The target was glutaredoxin-C1 from a flowering plant (Mesangiospermae), with the sequence: MSNSNSPSSSSLSMDIDESTETRINRLISEHPVIIFTRSSSCCMCHVMRNLLFTIGVHPTVIQLDDNEIPAVPTTSDHSLTPAAFIGGICIGGLESLVALHVTGHLVPKLVQVGALWN

The starting binder was a nanobody (VHH) of 120 residues: EVQLVESGGGVVQPGGSLRLSCAASGFTIRTSSMSWVRQAPGKGPEWVSSIFGDSGYILYADSVKGRFTISRDNSKNTLYLQMNSLRPEDTALYYCAKEDGSSDDGFEISSQGTLVTVSS

Structure prediction before any mutation:
């Protein structure tokens, strides 16, 4: 329950202390292609970025702390970093992104969300 | 038990070639996502190339495209990296790594590494 508006209850804090879940959902909605990672220097994150760069897309990459990771809204697996979202939809990790690409579904999704112009 | 053992490093002149091997045990390399990573002295790890699962889709870092070729031999359960037109900046410790999606950093297991030195 929270609040509106108020969640409560702090008297001035309507927008000061955004929850981790709310912040993550806002970032997902604000960025057409976003990757959440525990470490932005990890090799898997670099490979995901390189695949997208080869297509012509520059994803937003957000590094999260361990206590923030559970708030990422994924569909199937709790070990989820790095995890990509396109147009608000969880794509998953590197293997899922590659699978979409090799089946011909990645580029159309990128076009649909305005990250790539066809 | 999952293990990766690499070999094939050595000293070579600029313009030369080497072929690295990475023998896998405890899992099937053909259905796995496998990578080569290198680390030069005083630098962090640099991803080199990957080959992905059943699809066999391949990616290369820009610095090695056109010179390096990743491949695998399913009958020997072995991953390879053919390195041609080698340059001094390719000098590094090279290791192979397996990805299975259960690790936060993307690689569950990596090998110890084999040294490649490119010098005249």

The site on the target comprised a helical stretch bearing Cys43, Met44, His46, Val47, Asn50 and Leu51, another bearing Leu94, Glu95, Val98, Ala99, His101 and Val102, and loop residues including Arg38, Leu80 and Gly93. Residues were numbered sequentially along each chain, without an antibody numbering scheme. All structures and effects on binding were computed by a predictive model, and none was measured. Each mutant was made from, and compared with, the best design up to that point, termed the reference.

The replacements Y57V and G106S were predicted to be very harmful to binding. In the starting design, binder Tyr57 lay against target Leu51, His101 and Val102 and hydrogen-bonded to His101, whereas binder Gly106 only grazed target Met44. The mutant could not be placed reliably on the target. Valine lacks both the reach and the hydroxyl of tyrosine, which offered a likely explanation, although serine may also have disturbed the loop around position 106.

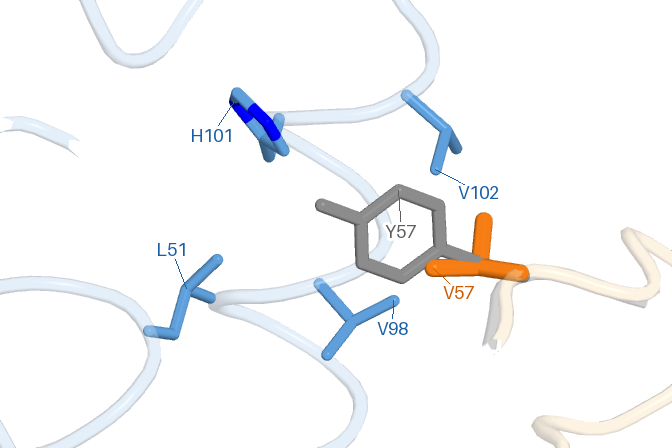
Y57V laid onto the reference pose, with the old side chain in gray, the new one in orange, and target Leu51, Val98, His101 and Val102 in blue. These views use one predicted model apiece and draw its polar contacts as dashes; the text goes by what most predictions agree on, which may be fewer bonds.

Predicted engagement of the target by the D54I/I109Y mutant persisted essentially unchanged. Neither Asp54 nor Ile109 of the binder had a consistent partner on the target. The new isoleucine found none either, and the tyrosine merely brushed target Cys43, so the added hydrophobic surface apparently went unused. The starting design remained the reference.

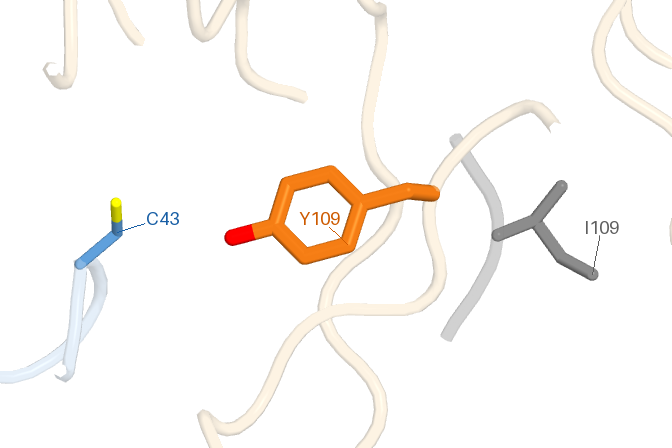
I109Y beside target Cys43.

Modeling suggested that S33K with F107I greatly loosened binding relative to the reference. Binder Ser33 had hydrogen-bonded to target Glu95, and binder Phe107 had rested on target Cys43. No dependable arrangement emerged for the mutant. Although lysine complements glutamate in charge, it may have been too long for a space suited to serine, and isoleucine may have been a poor substitute for the flat aromatic ring.

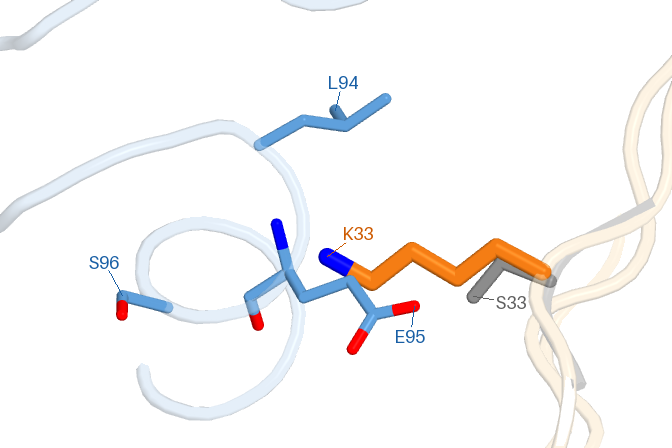
S33K laid onto the reference pose, with target Leu94, Glu95 and Ser96.

The S33T/F52L mutant was expected to be a worse binder than the reference. Binder Phe52 had covered target Leu94 and Val98, next to the bond between binder Ser33 and target Glu95. Both replacements were conservative, yet the position of the mutant on the target became uncertain. The extra methyl group of threonine might have crowded the hydrogen bond, or leucine might have covered the helix less fully.

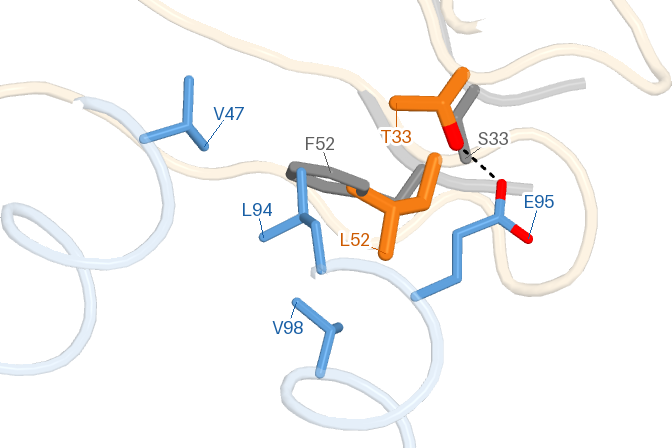
F52L and S33T with target Val47, Leu94, Glu95 and Val98.

For predicted binding, S33I combined with D104G was harmful. The pair removed both the hydroxyl that bonded to target Glu95 and the carboxylate through which binder Asp104 formed a salt bridge with target Arg38. The resulting complex was poorly defined, and either loss could have been responsible.

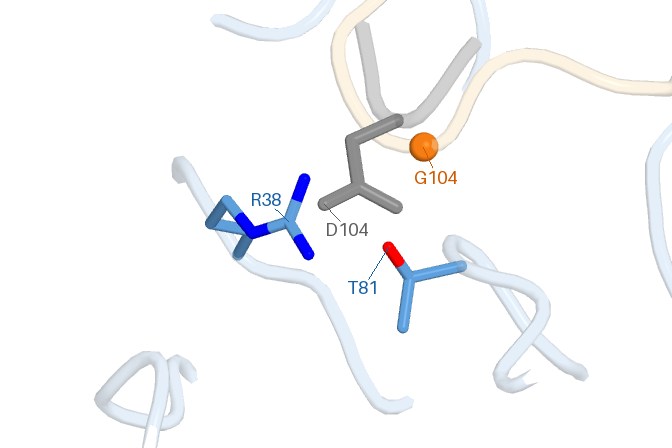
D104G with target Arg38 and Thr81.

Computed engagement by the S33E/F52V mutant waned, and its model was too uncertain for contacts to be assigned. Glutamate would have brought a negative charge close to target Glu95, while valine would have withdrawn much of the surface covering target Leu94 and Val98. Every replacement of binder Ser33 had thus accompanied a decline, though always together with a second change.

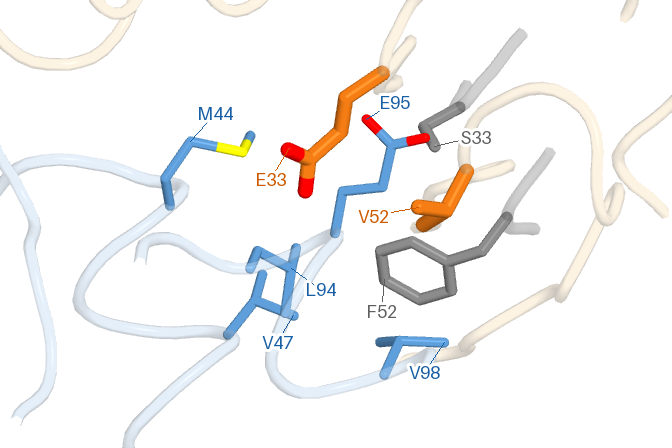
F52V and S33E with target Met44, Val47, Leu94, Glu95 and Val98.

The calculations indicated that L59Q with G106R loosened binding. Binder Leu59 had made a hydrophobic contact with target Leu51, for which polar glutamine was presumably less suitable. Arginine, meanwhile, introduced bulk and charge where glycine had sat near target Met44. No well-defined binding mode was obtained, and the starting design was again retained.

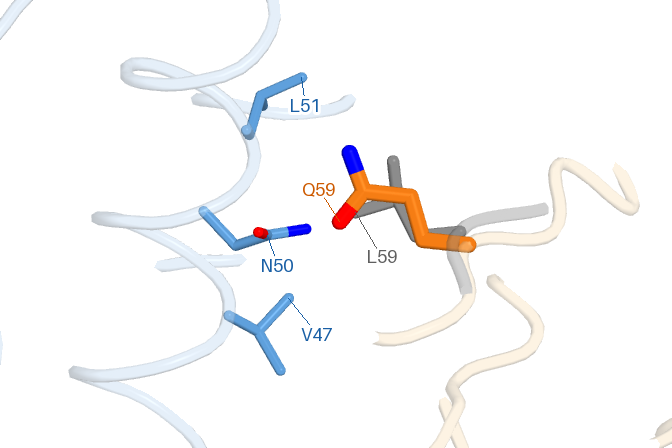
L59Q with target Val47, Asn50 and Leu51.

The G101Y/S102D mutant was predicted to be a better binder than the reference. In the binder's third hypervariable loop, Gly101 had made no lasting contact, and Tyr101 only skimmed target Glu95. Binder Asp102 lost the marginal contact of Ser102 with target Ser79. These small differences did not explain the gain. Both replacements were carried forward in the new reference.

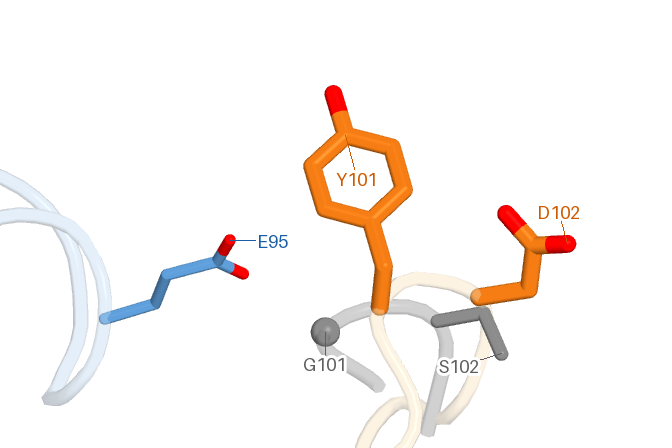
G101Y and S102D near target Glu95, with the earlier binder laid onto the mutant's pose.

Together, Y57F and F107L were detrimental to modeled binding. Binder Phe57 kept the contacts with target Leu51, His101 and Val102 and added Val98, but lost the hydrogen bond to His101. Binder Leu107 scarcely reached target Cys43 and Met44, against which Phe107 had been seated. The missing hydroxyl, the thinner packing or both plausibly accounted for the decline, and neither replacement was kept.

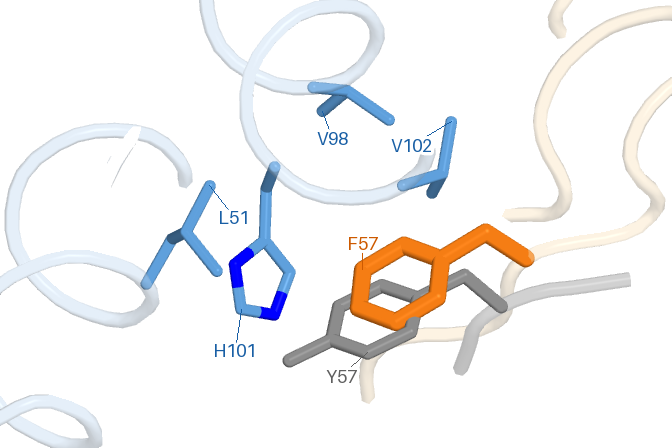
Y57F with target Leu51, Val98, His101 and Val102.

Engagement of the target by the S50Y/D104Q mutant intensified in the prediction. Binder Ser50 had only just reached target Val47, whereas Tyr50 lay against Val47, Leu94 and Val98, spanning the two helical stretches. Neighboring binder Phe52 left target Leu94 and gained Glu95 and Ala99. Binder Asp104 no longer held its salt bridge in the reference, and Gln104 likewise had no stable partner, so the filling of hydrophobic space by tyrosine seemed the likelier cause. This mutant became the reference.

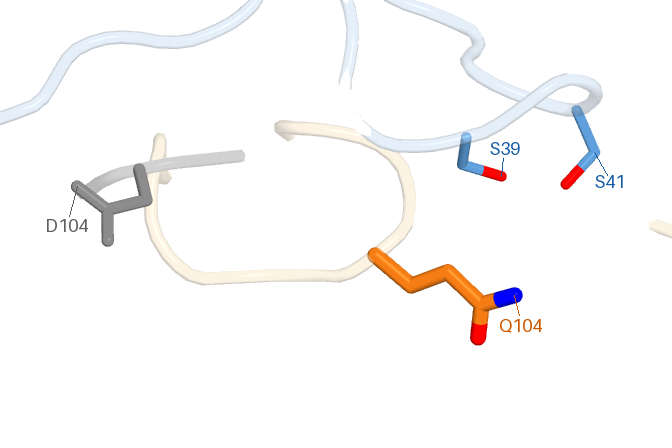
D104Q near target Ser39 and Ser41, with the earlier binder laid onto the mutant's pose.

Modeling suggested that Y57G with L59N loosened binding severely. In the reference, binder Tyr57 covered target Leu51, Val98, His101 and Val102, and binder Leu59 also leaned on Leu51. The mutant found no convincing position on the target. Removing the ring while making its neighbor polar probably left this largely hydrophobic patch without a matching surface.

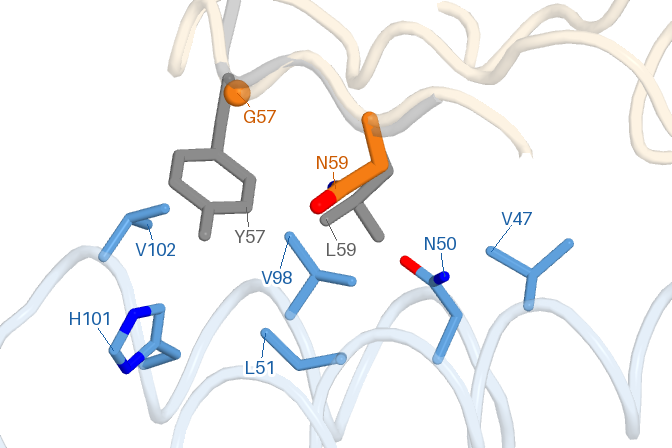
Y57G and L59N laid onto the reference pose, with target Val47, Asn50, Leu51, Val98, His101 and Val102.

The F52M/Q104H mutant was computed to be a poorer binder than the reference. Binder Met52 preserved the contacts of phenylalanine with target Val98 and Ala99 but lost those with Glu95 and Val102. Binder His104 made only glancing contact with target Arg38, Ser39 and Cys42, where glutamine had made none consistently. A flexible chain apparently covered less of the helix than a broad ring, and the mutant was set aside.

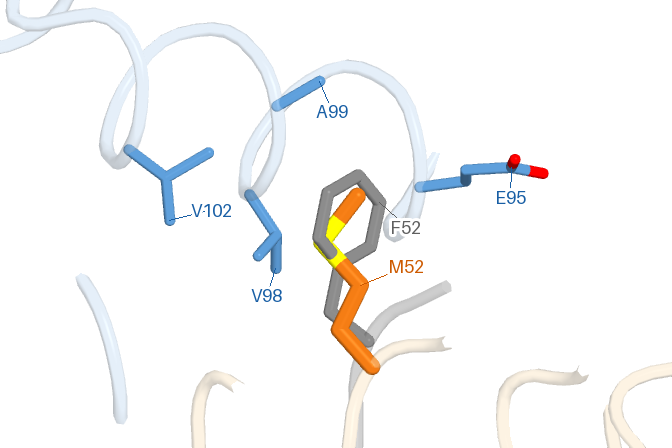
F52M with target Glu95, Val98, Ala99 and Val102.

For binding to the target, Q104D with E108D was predicted to be beneficial. Unlike glutamine, the restored binder Asp104 lightly touched target Arg38 and Cys42, while position 108 had no regular contact before or after. Nearby, binder Asp105 gained a hydrogen bond to the backbone of target Cys43. Attraction toward Arg38 or a subtle reshaping of the loop may have favored this bond, but the two replacements were not separated. Both passed into the new reference.

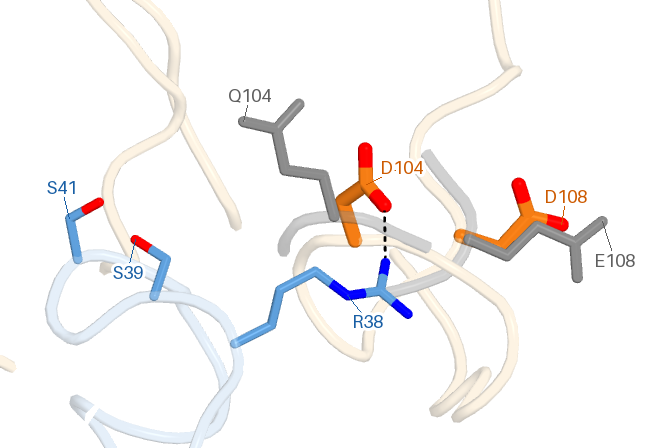
Q104D and E108D with target Arg38, Ser39 and Ser41.

Modeled engagement by the Y101L/D105G mutant weakened. By this stage binder Tyr101 was nestled against target Met44, Leu80 and Gly93 and hydrogen-bonded to the backbone of Leu94 and Glu95. Binder Asp105 bonded to the backbone of target Cys43 and, through its own backbone, to that of Met44. In the mutant, Leu101 maintained no contact and Gly105 only brushed target Ser41. Backbone groups near helix ends often need hydrogen-bonding partners, which the tyrosine and aspartate had probably supplied. The reference was retained.

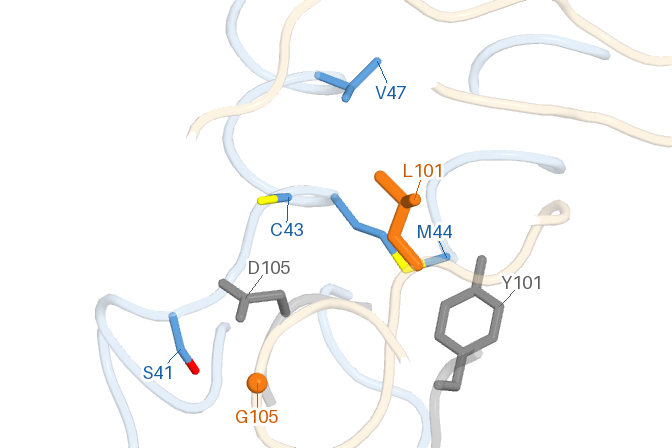
Y101L and D105G with target Ser41, Cys43, Met44 and Val47, the earlier binder being laid onto the mutant's pose.

The modeled complex suggested that F52Y with S55R did not appreciably change binding. Binder Tyr52 reproduced the contacts of phenylalanine with target Glu95, Val98, Ala99 and Val102, consistent with the ring being the important feature. Binder Arg55 hydrogen-bonded to the backbone of target Val102, a residue that Ser55 had only grazed, but no net advantage followed and the pair was not adopted.

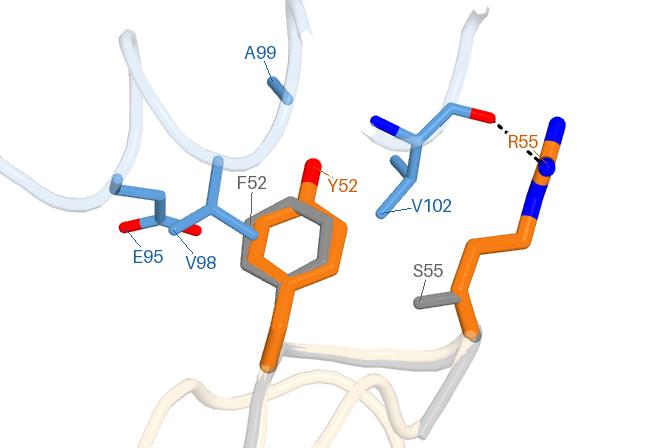
F52Y and S55R with target Glu95, Val98, Ala99 and Val102.

The T28S/Y50S mutant was predicted to bind less well than the reference. Binder position 28 stayed outside the interface with either side chain. Binder Tyr50 had bridged target Val47 and Leu94, whereas serine hardly reached Val47, and binder Phe52 returned to target Leu94 at the expense of Glu95, Ala99 and Val102. This reversal of the earlier rearrangement supported a role for Tyr50, although that position was never changed alone.

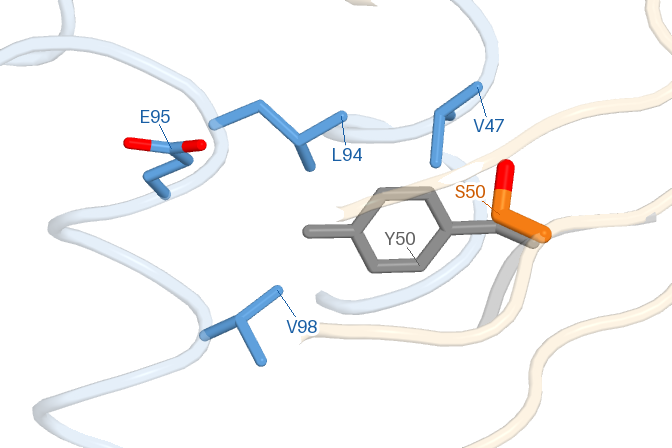
Y50S with target Val47, Leu94, Glu95 and Val98.

The best design overall differed from the start by S50Y, G101Y, S102D and E108D, with position 104 restored to aspartate. Its interface was modeled with confidence, and it was predicted to bind far better than the starting nanobody. Its sequence was: EVQLVESGGGVVQPGGSLRLSCAASGFTIRTSSMSWVRQAPGKGPEWVSYIFGDSGYILYADSVKGRFTISRDNSKNTLYLQMNSLRPEDTALYYCAKEDYDSDDGFDISSQGTLVTVSS

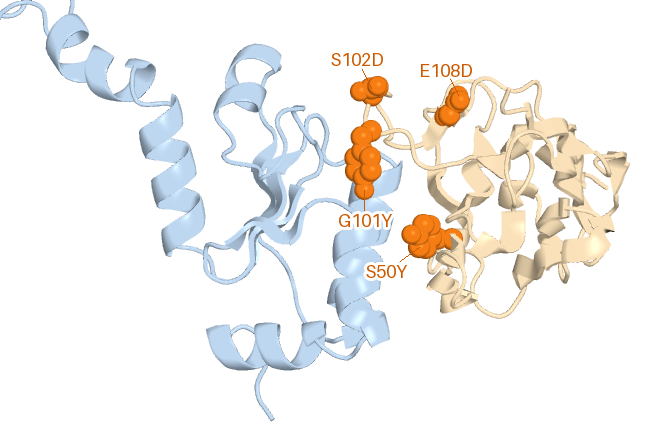
The final complex, with the target in pale blue, the binder in pale orange and the side chains that differ from the start as orange spheres.

Taken together, the predictions favored aromatic coverage of the target's hydrophobic helical surface, supported by well-placed hydrogen bonds. On the binder, this meant tyrosine at 50 between target Val47 and Leu94, phenylalanine or tyrosine at 52 along Glu95 to Val102, tyrosine at 57 against His101, leucine at 59 against Leu51, and phenylalanine at 107 over Cys43, Met44 and Val47. Binder Val37 and Trp47 added packing around target Cys43 but were never varied. The preferred polar partners were a small serine at 33 for target Glu95, and tyrosine at 101 and aspartate at 105 for the target backbone, with aspartate at 104 near Arg38. The predictions disfavored mutants that enlarged position 33, exchanged interface rings for non-aromatic side chains, made position 59 polar or replaced Gly106, and extra hydrophobic groups at the periphery brought no evident benefit. Because all replacements were made in pairs, these preferences for single positions remained inferences.